# Side-chain edits to a helical minibinder against a bacterial DUF4160 protein

The site on this bacterial DUF4160 domain-containing protein poses a problem of mixed chemistry. Its β-strands display hydrophobic side chains among histidines, amides and charged groups, next to a glycine-containing turn. A binder has to cover the nonpolar surface while compensating the polar groups for the water they lose.

Target sequence: MVLGFNHNVRYRDEIFHVQTEDSGIDHPHFITLLFKGGVILCSKKTSYADILKTENLHAVVEELMKEQHKEMMRRLKSGEFDDRAFPSGKTL

Starting sequence of the 89-residue binder: MSKKERKEEFIRKVNQALENIENNKKVIKELKKEYRKVAKKLKKHKGKKAKELEEEAEDIADKIKGSKNYIGFLPEEIKQLIKKYKEQN

Predicted structure:
């Protein structure tokens, strides 16, 4: 239904990938994934099943997806995933 | 940057993207194994436990799709790296 978002994010000399995708009205949720290389560090799922009858559903879901996508970038930059992302004790 | 340094950086970036593709493929294999385990458990349960297992299976399926999408994104990165390198040489 809503087109997804995909961004590479540089953090502490590494490239991460943040992806947010809508599953559509048959499975009314969207998922944000945070990758380092091929490893999934985090997922966040949000259901919109309770608002399927809302006028302008497409625009509402798009705005919710944008906010979740930006929030995942903020969580990464805050260092939330540093222990998993840099396990050899490499800290800035 | 020197021509040698530009070539070395290009090779390094392409190799990193290729490694990311292979790592995503390995993650997909492992997620598919986990999906099959959850599907077996789902046959043995009803009610609240079955709903929990269905959600777990959905989460695994979403992750598989996500890793496949990321694999599709990486070849475009490689194409852009090649284009940029050719423009400099």
């Amino acid at each position: 239904m809503v087109l997804g978002f995909n961004h590479n994010v540089r953090y502490r000399d590494e490239i991460f990938h943040v992806q947010t995708e809508d599953s559509g009205i048959d499975h009314p949720h969207f998922i944000t994934l945070l990758f380092k290389g091929g490893v999934i560090l985090c997922s966040k799922k949000t259901s919109y099943a309770d608002i399927l009858k809302t006028e302008n559903l497409h625009a509402v879901v798009e705005e919710l997806m944008k906010e979740q996508h930006k929030e995942m970038m903020r969580r990464l930059k805050s260092g939330e995933f540093d222990d998993r992302a840099f396990p050899s004790g490499k800290t800035l | 940057m020197s021509k040698k340094e530009r070539k070395e950086e290009f090779i390094r970036k392409v190799n990193q993207a290729l490694e990311n593709i292979e790592n995503n493929k390995k993650v997909i294999k492992e997620l598919k194994k986990e999906y099959r385990k959850v599907a077996k458990k789902l046959k043995k349960h009803k009610g609240k436990k079955a709903k929990e297992l269905e959600e777990e299976a959905e989460d695994i399926a979403d992750k598989i799709k996500g890793s496949k999408n990321y694999i599709g994104f990486l070849p475009e990165e490689i194409k852009q790296l090649i284009k940029k390198y050719k423009e400099q040489n």

All structures and binding outcomes described here are computed, not measured.

In the starting model, binder helix 2 supplies most of the interface. Its E58 and D59 form salt bridges with target K45, D62 hydrogen-bonds to target H29, and K63 lies against target I40. Further along, the backbone of G66 hydrogen-bonds to target Q19, Y70 and F73 meet target H17, and E77 hydrogen-bonds to target N8. Helix 1 rests N20 and N24 on the target's G37–G38 turn. Each round applies an edit to the baseline, meaning the best design so far, and is judged against it.

## Round 1: N20Y

N20Y, in helix 1, is predicted to be neutral. The asparagine rests against target G37, and the tyrosine does the same without finding another partner. Glycine has no side chain for a ring to engage, which may be why the added surface earns nothing. The starting design remains the baseline.

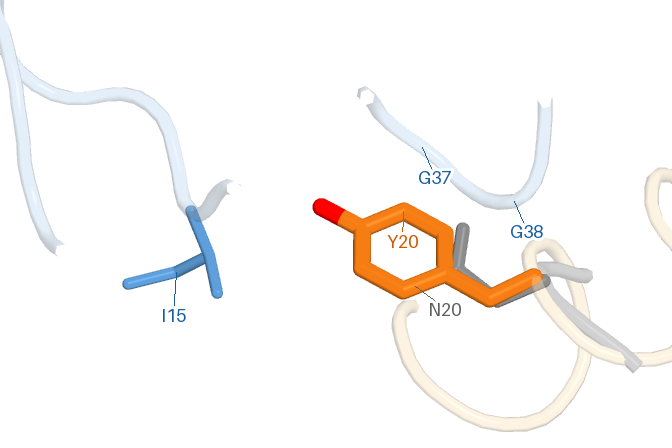
N20Y is shown near target I15, G37 and G38, with the old side chain gray, the new one orange and target residues blue. Only one of the repeated predictions is pictured each time, with dashes for its possible hydrogen bonds; some don't hold up in repeat predictions, and the text doesn't count them.

## Round 2: N24Y

One helical turn along, N24Y is predicted to be strongly deleterious and is discarded. Binder N24 sits against target G38, whereas the tyrosine variant has no reliably modelled binding pose. A likely reason is that the helix passes too close to the target backbone here to admit a ring.

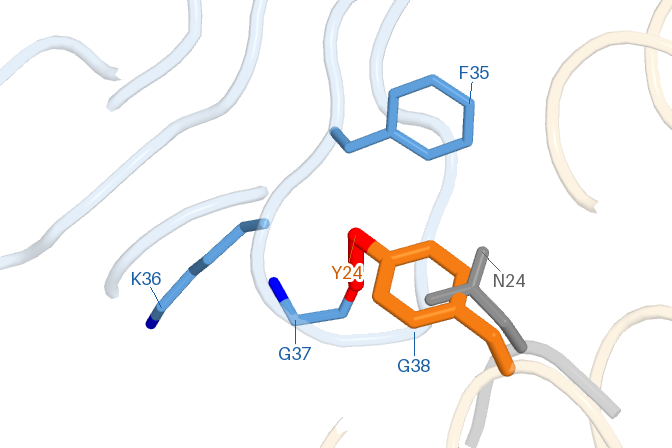
N24Y is shown beside target F35, K36, G37 and G38.

## Round 3: N20D

The prediction for N20D is neutral, so the baseline stands. Aspartate keeps the contact with target G37, and binder N24 gains a hydrogen bond to that glycine's backbone. With an amide, an acid and an aromatic ring all faring alike, position 20 appears undemanding.

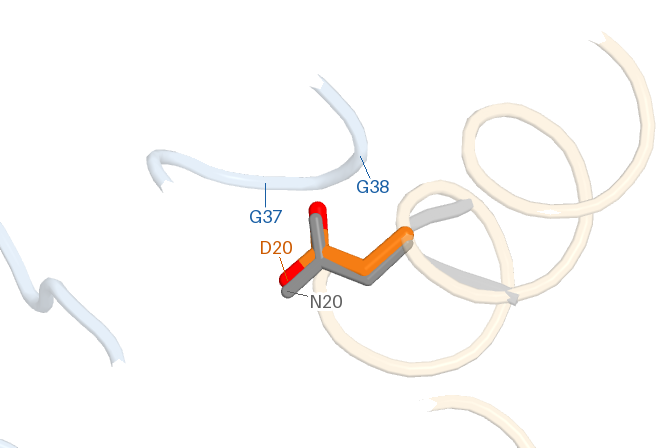
N20D is shown with target G37 and G38.

## Round 4: F73Y

F73Y, in helix 2, is also predicted to be neutral. Either ring lies against target N6 and H17. The added hydroxyl makes no new hydrogen bond to the target, suggesting that the shared ring is the useful part. Phenylalanine is retained.

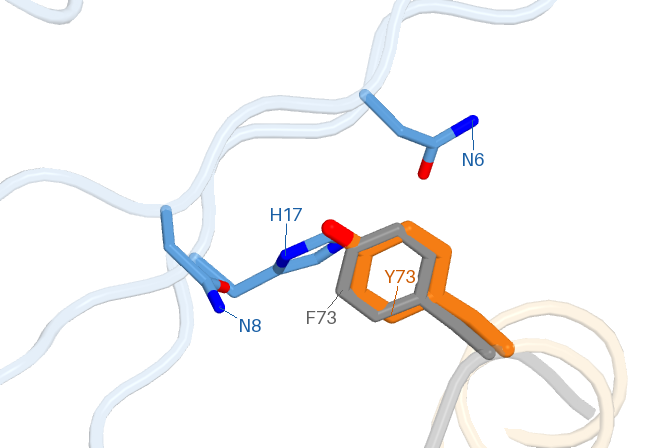
F73Y is shown with target N6, N8 and H17.

## Round 5: V27H

V27H has a neutral predicted effect and is not carried forward. Valine at this helix 1 position only grazes target G38, while histidine reaches target V39 and I40. Binder N24 gains a hydrogen bond to the backbone of target G38 and binder Y70 gains contact with that glycine, but binder F73 loses touch with target N6. The contacts shift without an evident net gain.

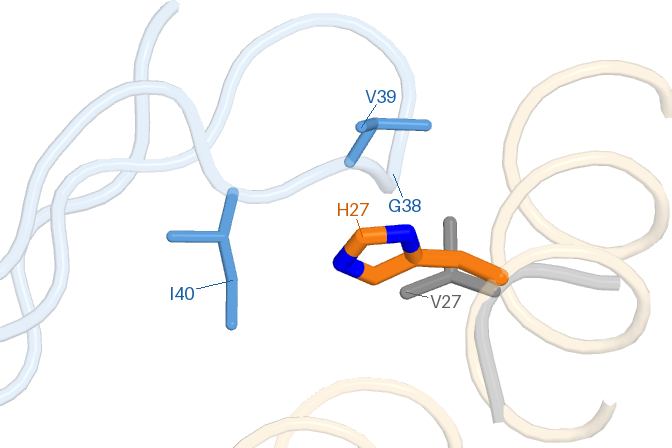
V27H is shown alongside target G38, V39 and I40.

## Round 6: D59Q

A strongly deleterious effect is predicted for D59Q. The helix 2 aspartate forms a salt bridge with target K45, and with glutamine in its place the binder cannot be positioned with confidence. Glutamine can hydrogen-bond but has no charge, so the ion pair probably helps to anchor this end of the interface. D59 stays.

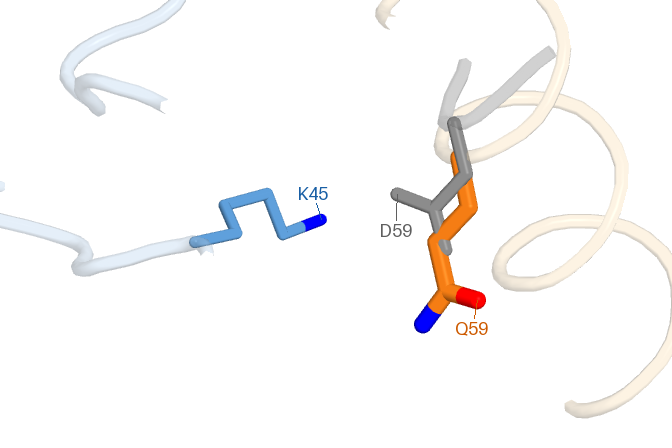
D59Q is shown with target K45.

## Round 7: Y70Q

Y70Q is predicted to be deleterious and is dropped. The helix 2 tyrosine lies against target H17 and F35. Glutamine still touches both and adds a hydrogen bond to H17, while binder F73 loses contact with target N6. The new polar bond apparently does not make up for the broad, rigid face of a ring.

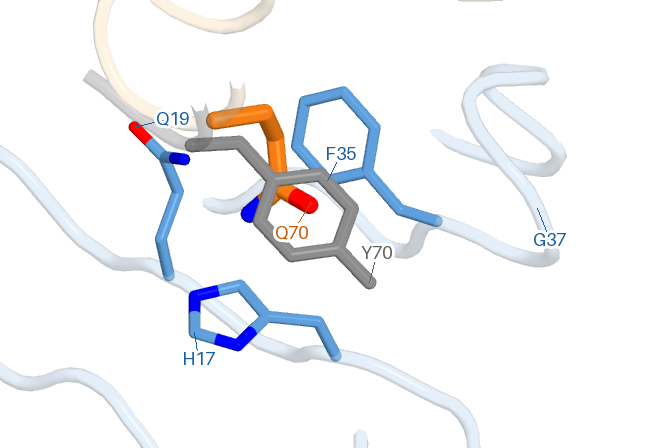
Y70Q is shown among target H17, Q19, F35 and G37.

## Round 8: Y70A

Truncating the same residue with Y70A is likewise predicted to be deleterious. Alanine keeps contact with target F35 but no longer reaches target H17. Taken with the glutamine result, this suggests that the position benefits from an aromatic surface spanning both target rings. The baseline keeps Y70.

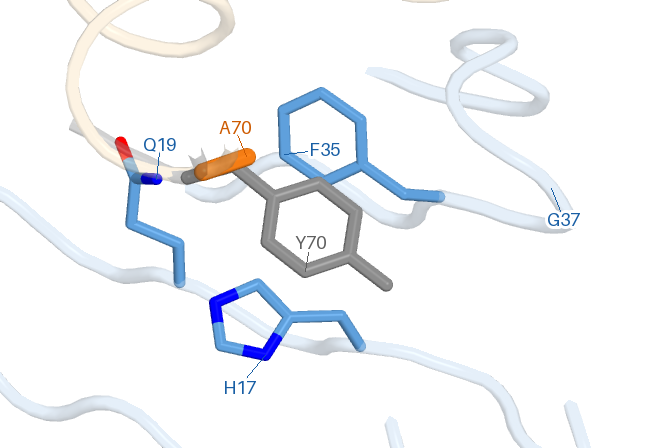
Y70A is shown with target H17, Q19, F35 and G37.

## Round 9: K49E

The charge reversal K49E is predicted to be neutral and is not adopted. Neither side chain at this helix 2 position makes lasting contact with the target, which plausibly explains the indifference to charge. Binder F73 again loses its contact with target N6, here at no apparent cost.

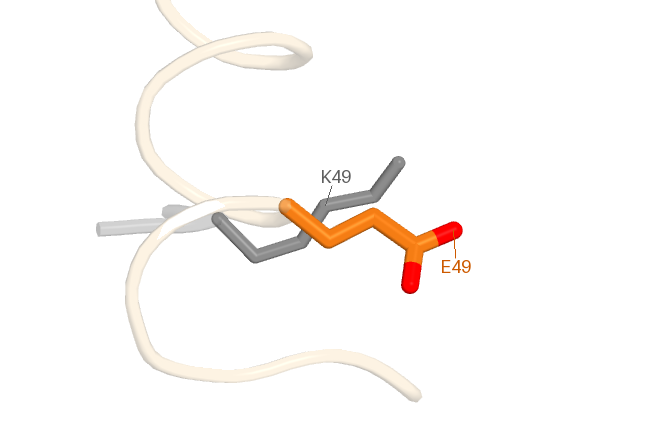
K49E is shown with no target residue close enough to draw.

## Round 10: N24A

N24A is predicted to be beneficial. Alanine sits against target G38 as asparagine does, and the gains appear elsewhere. Binder V27 now meets target V39, binder D62 settles against target H29, and binder Y70 hydrogen-bonds to the backbone of target G38.

A methyl group probably lets helix 1 fit more closely over the turn, a reading consistent with the large penalty for tyrosine here. Alanine's greater helix propensity may also contribute. N24A enters the baseline.

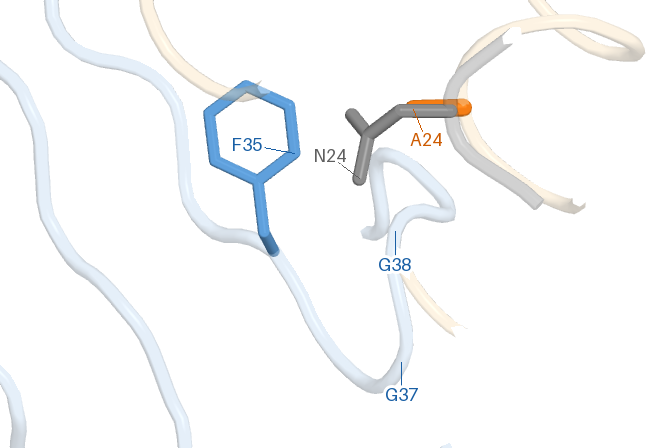
N24A is shown beside target F35, G37 and G38.

## Round 11: F73H

On the N24A baseline, F73H is predicted to be neutral. Phenylalanine lies against target H17, whereas histidine only brushes target N6. Meanwhile, binder N69 comes against target E21 and hydrogen-bonds to it, which may offset the lost ring contact. The edit is not kept.

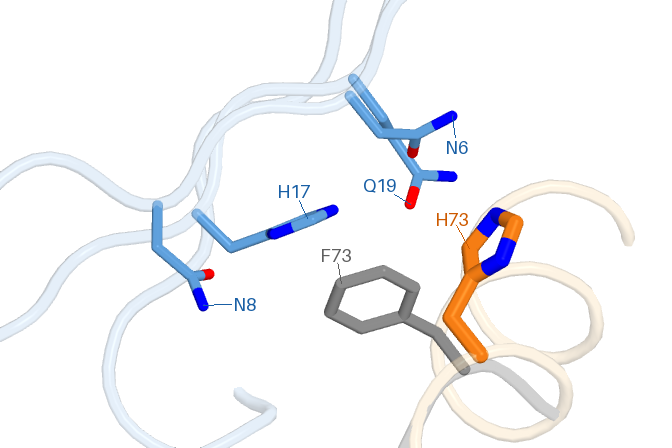
F73H is shown with target N6, N8, H17 and Q19.

## Round 12: S67F

S67F is predicted to be strongly deleterious and is rejected. The helix 2 serine makes only glancing contact with target F35 and I40, and the phenylalanine variant yields no dependable model of the complex. Although these neighbours are hydrophobic, the space between them and the helix is probably too shallow for a ring.

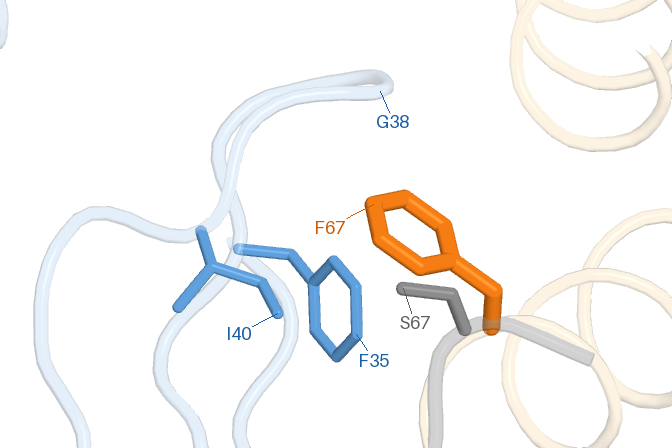
S67F is shown near target F35, G38 and I40.

## Round 13: S67I

For S67I, too, the prediction is strongly deleterious. Serine's light contact with target F35 and I40 again gives way to an uncertain binding pose. Isoleucine is smaller than phenylalanine but branches close to the backbone, so both results point to a limit on bulk. Serine remains.

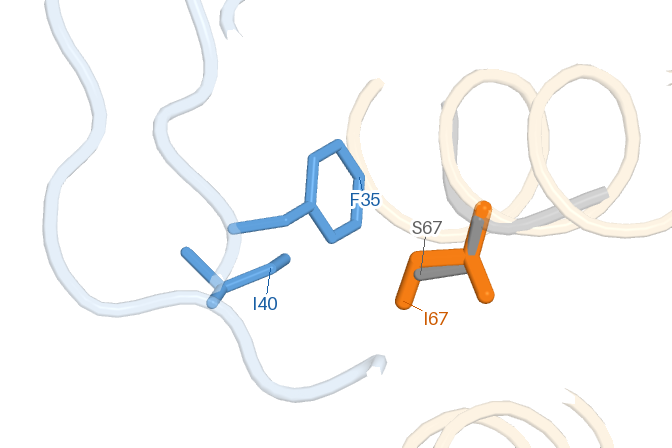
S67I is shown with target F35 and I40.

## Round 14: V27S

V27S comes out neutral in the prediction, leaving the baseline unchanged. Serine gives up valine's contact with target V39. Binder N23 also loses contact with target G38, and binder Y70 loses its hydrogen bond to that residue's backbone. These interactions seem to contribute little, in line with the tolerance for histidine at position 27.

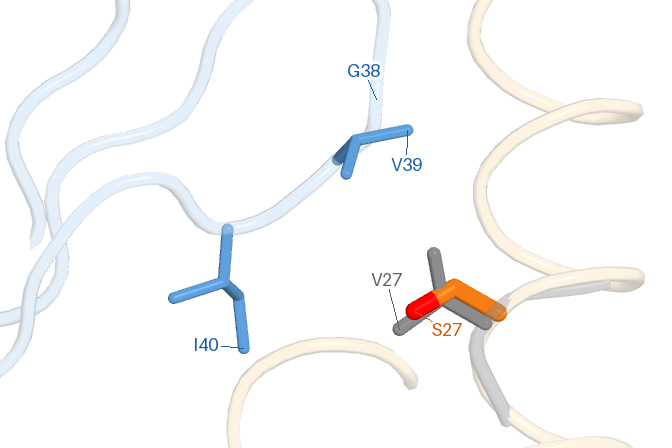
V27S is shown alongside target G38, V39 and I40.

## Round 15: P75A

A beneficial effect is predicted for P75A. Neither residue makes sustained contact with the target, and binder Y70 loses its hydrogen bond to the backbone of target G38, so the contacts do not explain the gain. Proline lacks the backbone NH needed for regular helical hydrogen bonding, and replacing it may steady the stretch of helix 2 that presents F73 and E77. The baseline becomes N24A+P75A.

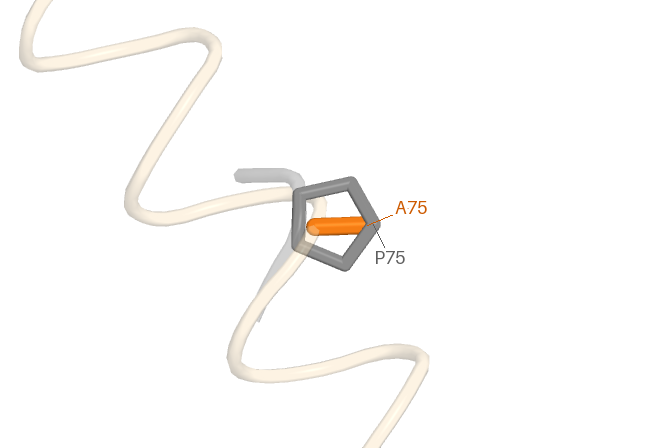
P75A is shown with no target residue near enough to include.

## Round 16: D59W

D59W is predicted to be deleterious and is set aside. Tryptophan exchanges the salt bridge to target K45 for packing across target I31, S43, K44 and K45, while binder D62 picks up a salt bridge to that lysine. These substitutes may explain why the penalty is milder than for glutamine. Even so, both uncharged replacements fall short of aspartate.

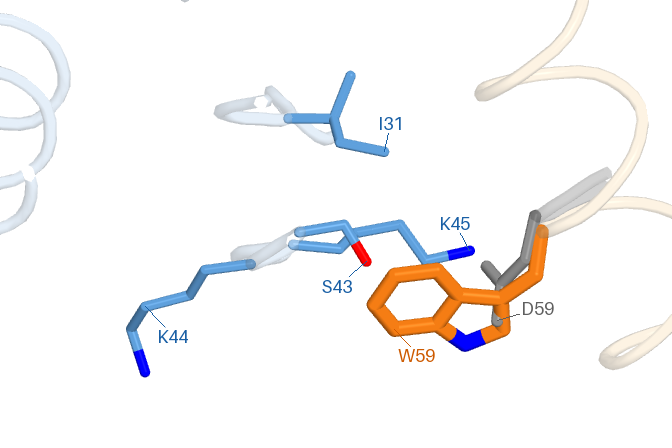
D59W is shown with target I31, S43, K44 and K45.

## Round 17: K68F

K68F is predicted to be beneficial. Neither lysine nor phenylalanine at this helix 2 position engages the target consistently, so direct contacts offer no explanation. The ring might improve packing within the binder, or losing a positive charge might ease repulsion in a lysine-rich chain. The edit is carried forward, giving N24A+K68F+P75A.

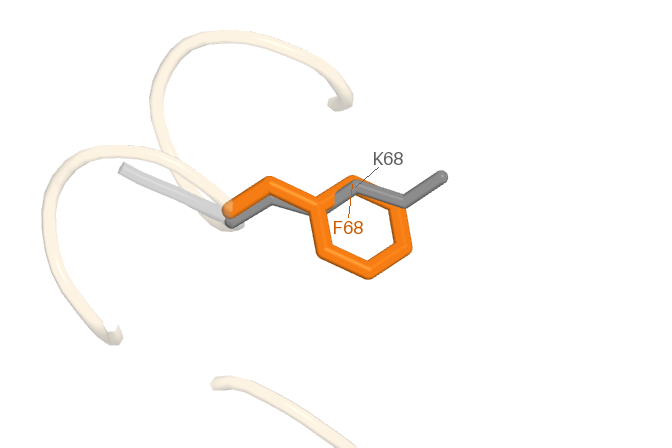
K68F is shown with no target residue within drawing range.

## Round 18: F73D

The predicted effect of F73D is strongly deleterious. In this baseline, phenylalanine covers target N6, N8 and H17, but the aspartate variant finds no convincing placement. Since tyrosine and histidine are tolerated, the likely cause is loss of the ring, the cost of partly burying a carboxylate, or both. F73 is retained.

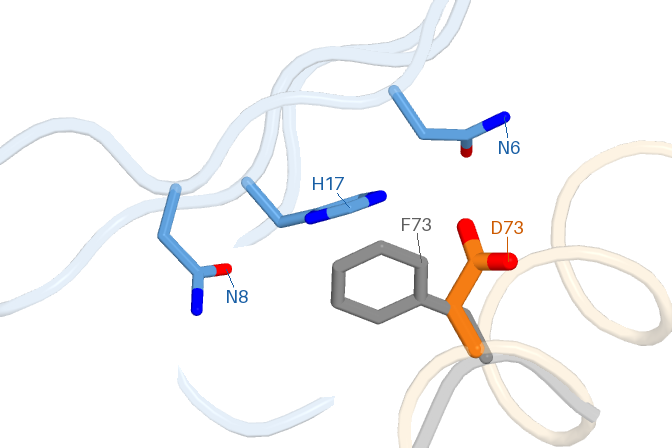
The F73D variant is laid onto the earlier design's pose, with target N6, N8 and H17.

## Round 19: K63E

K63E is predicted to be deleterious and is not adopted. Lysine and glutamate both lie against target I40, so the contacts alone do not account for the difference. Lysine's longer hydrocarbon stem may suit that nonpolar surface better. Glutamate also adds negative charge to helix 2 beside D59 and D62, which could be unfavorable.

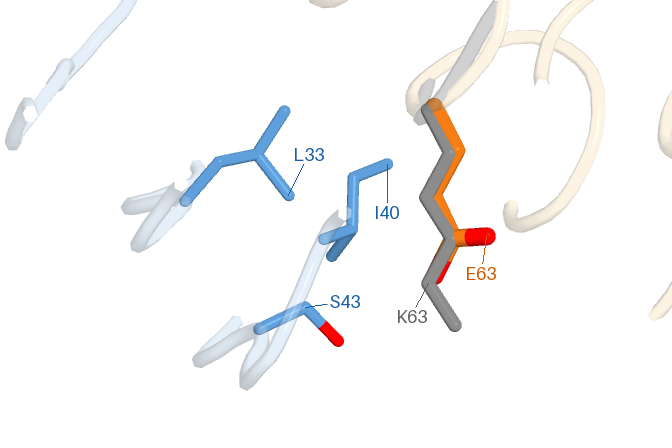
K63E is shown near target L33, I40 and S43.

## The resulting design

The best design overall is N24A+K68F+P75A. It is predicted to be a large improvement on the start, and its interface is modelled with confidence.

Final sequence: MSKKERKEEFIRKVNQALENIENAKKVIKELKKEYRKVAKKLKKHKGKKAKELEEEAEDIADKIKGSFNYIGFLAEEIKQLIKKYKEQN

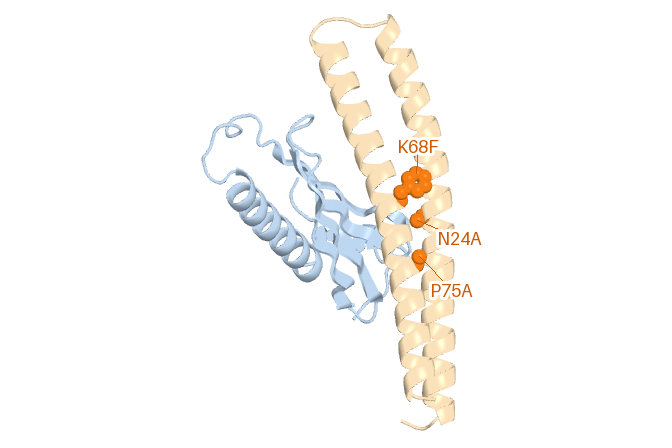
The whole final complex is shown with the target pale blue, the binder pale orange and side chains that differ from the start as orange spheres.

## What the target wants from a binder

The predictions favor a helix that matches the changing chemistry of the target's strands. At one end, acidic binder residues E58 and D59 pair with target K45, and D62 engages target H29 and I31. Aspartate is preferred at 59 even over a tryptophan with broader contact, and lysine is preferred over glutamate at 63, against target I40. Further along, the predictions favor rings: tyrosine at 70 over target H17 and F35, and phenylalanine, tyrosine or histidine at 73. The binder's G66 backbone and E77 hydrogen-bond to target Q19 and N8 respectively, although these positions, like 58 and 62, are untested.

Where the fit appears tight, the predictions favor small binder residues, with alanine at 24 by the glycine turn and serine at 67 by target F35 and I40. Binder positions 20, 27 and 49 tolerate the edits tried. Away from the contact surface, A75 and F68 are favored, possibly because they support the binder's own fold. The changes predicted to harm binding, and so best avoided, are bulk at 24 or 67, loss of the charge at 59, loss of the ring at 70, and an acidic side chain at 63 or 73.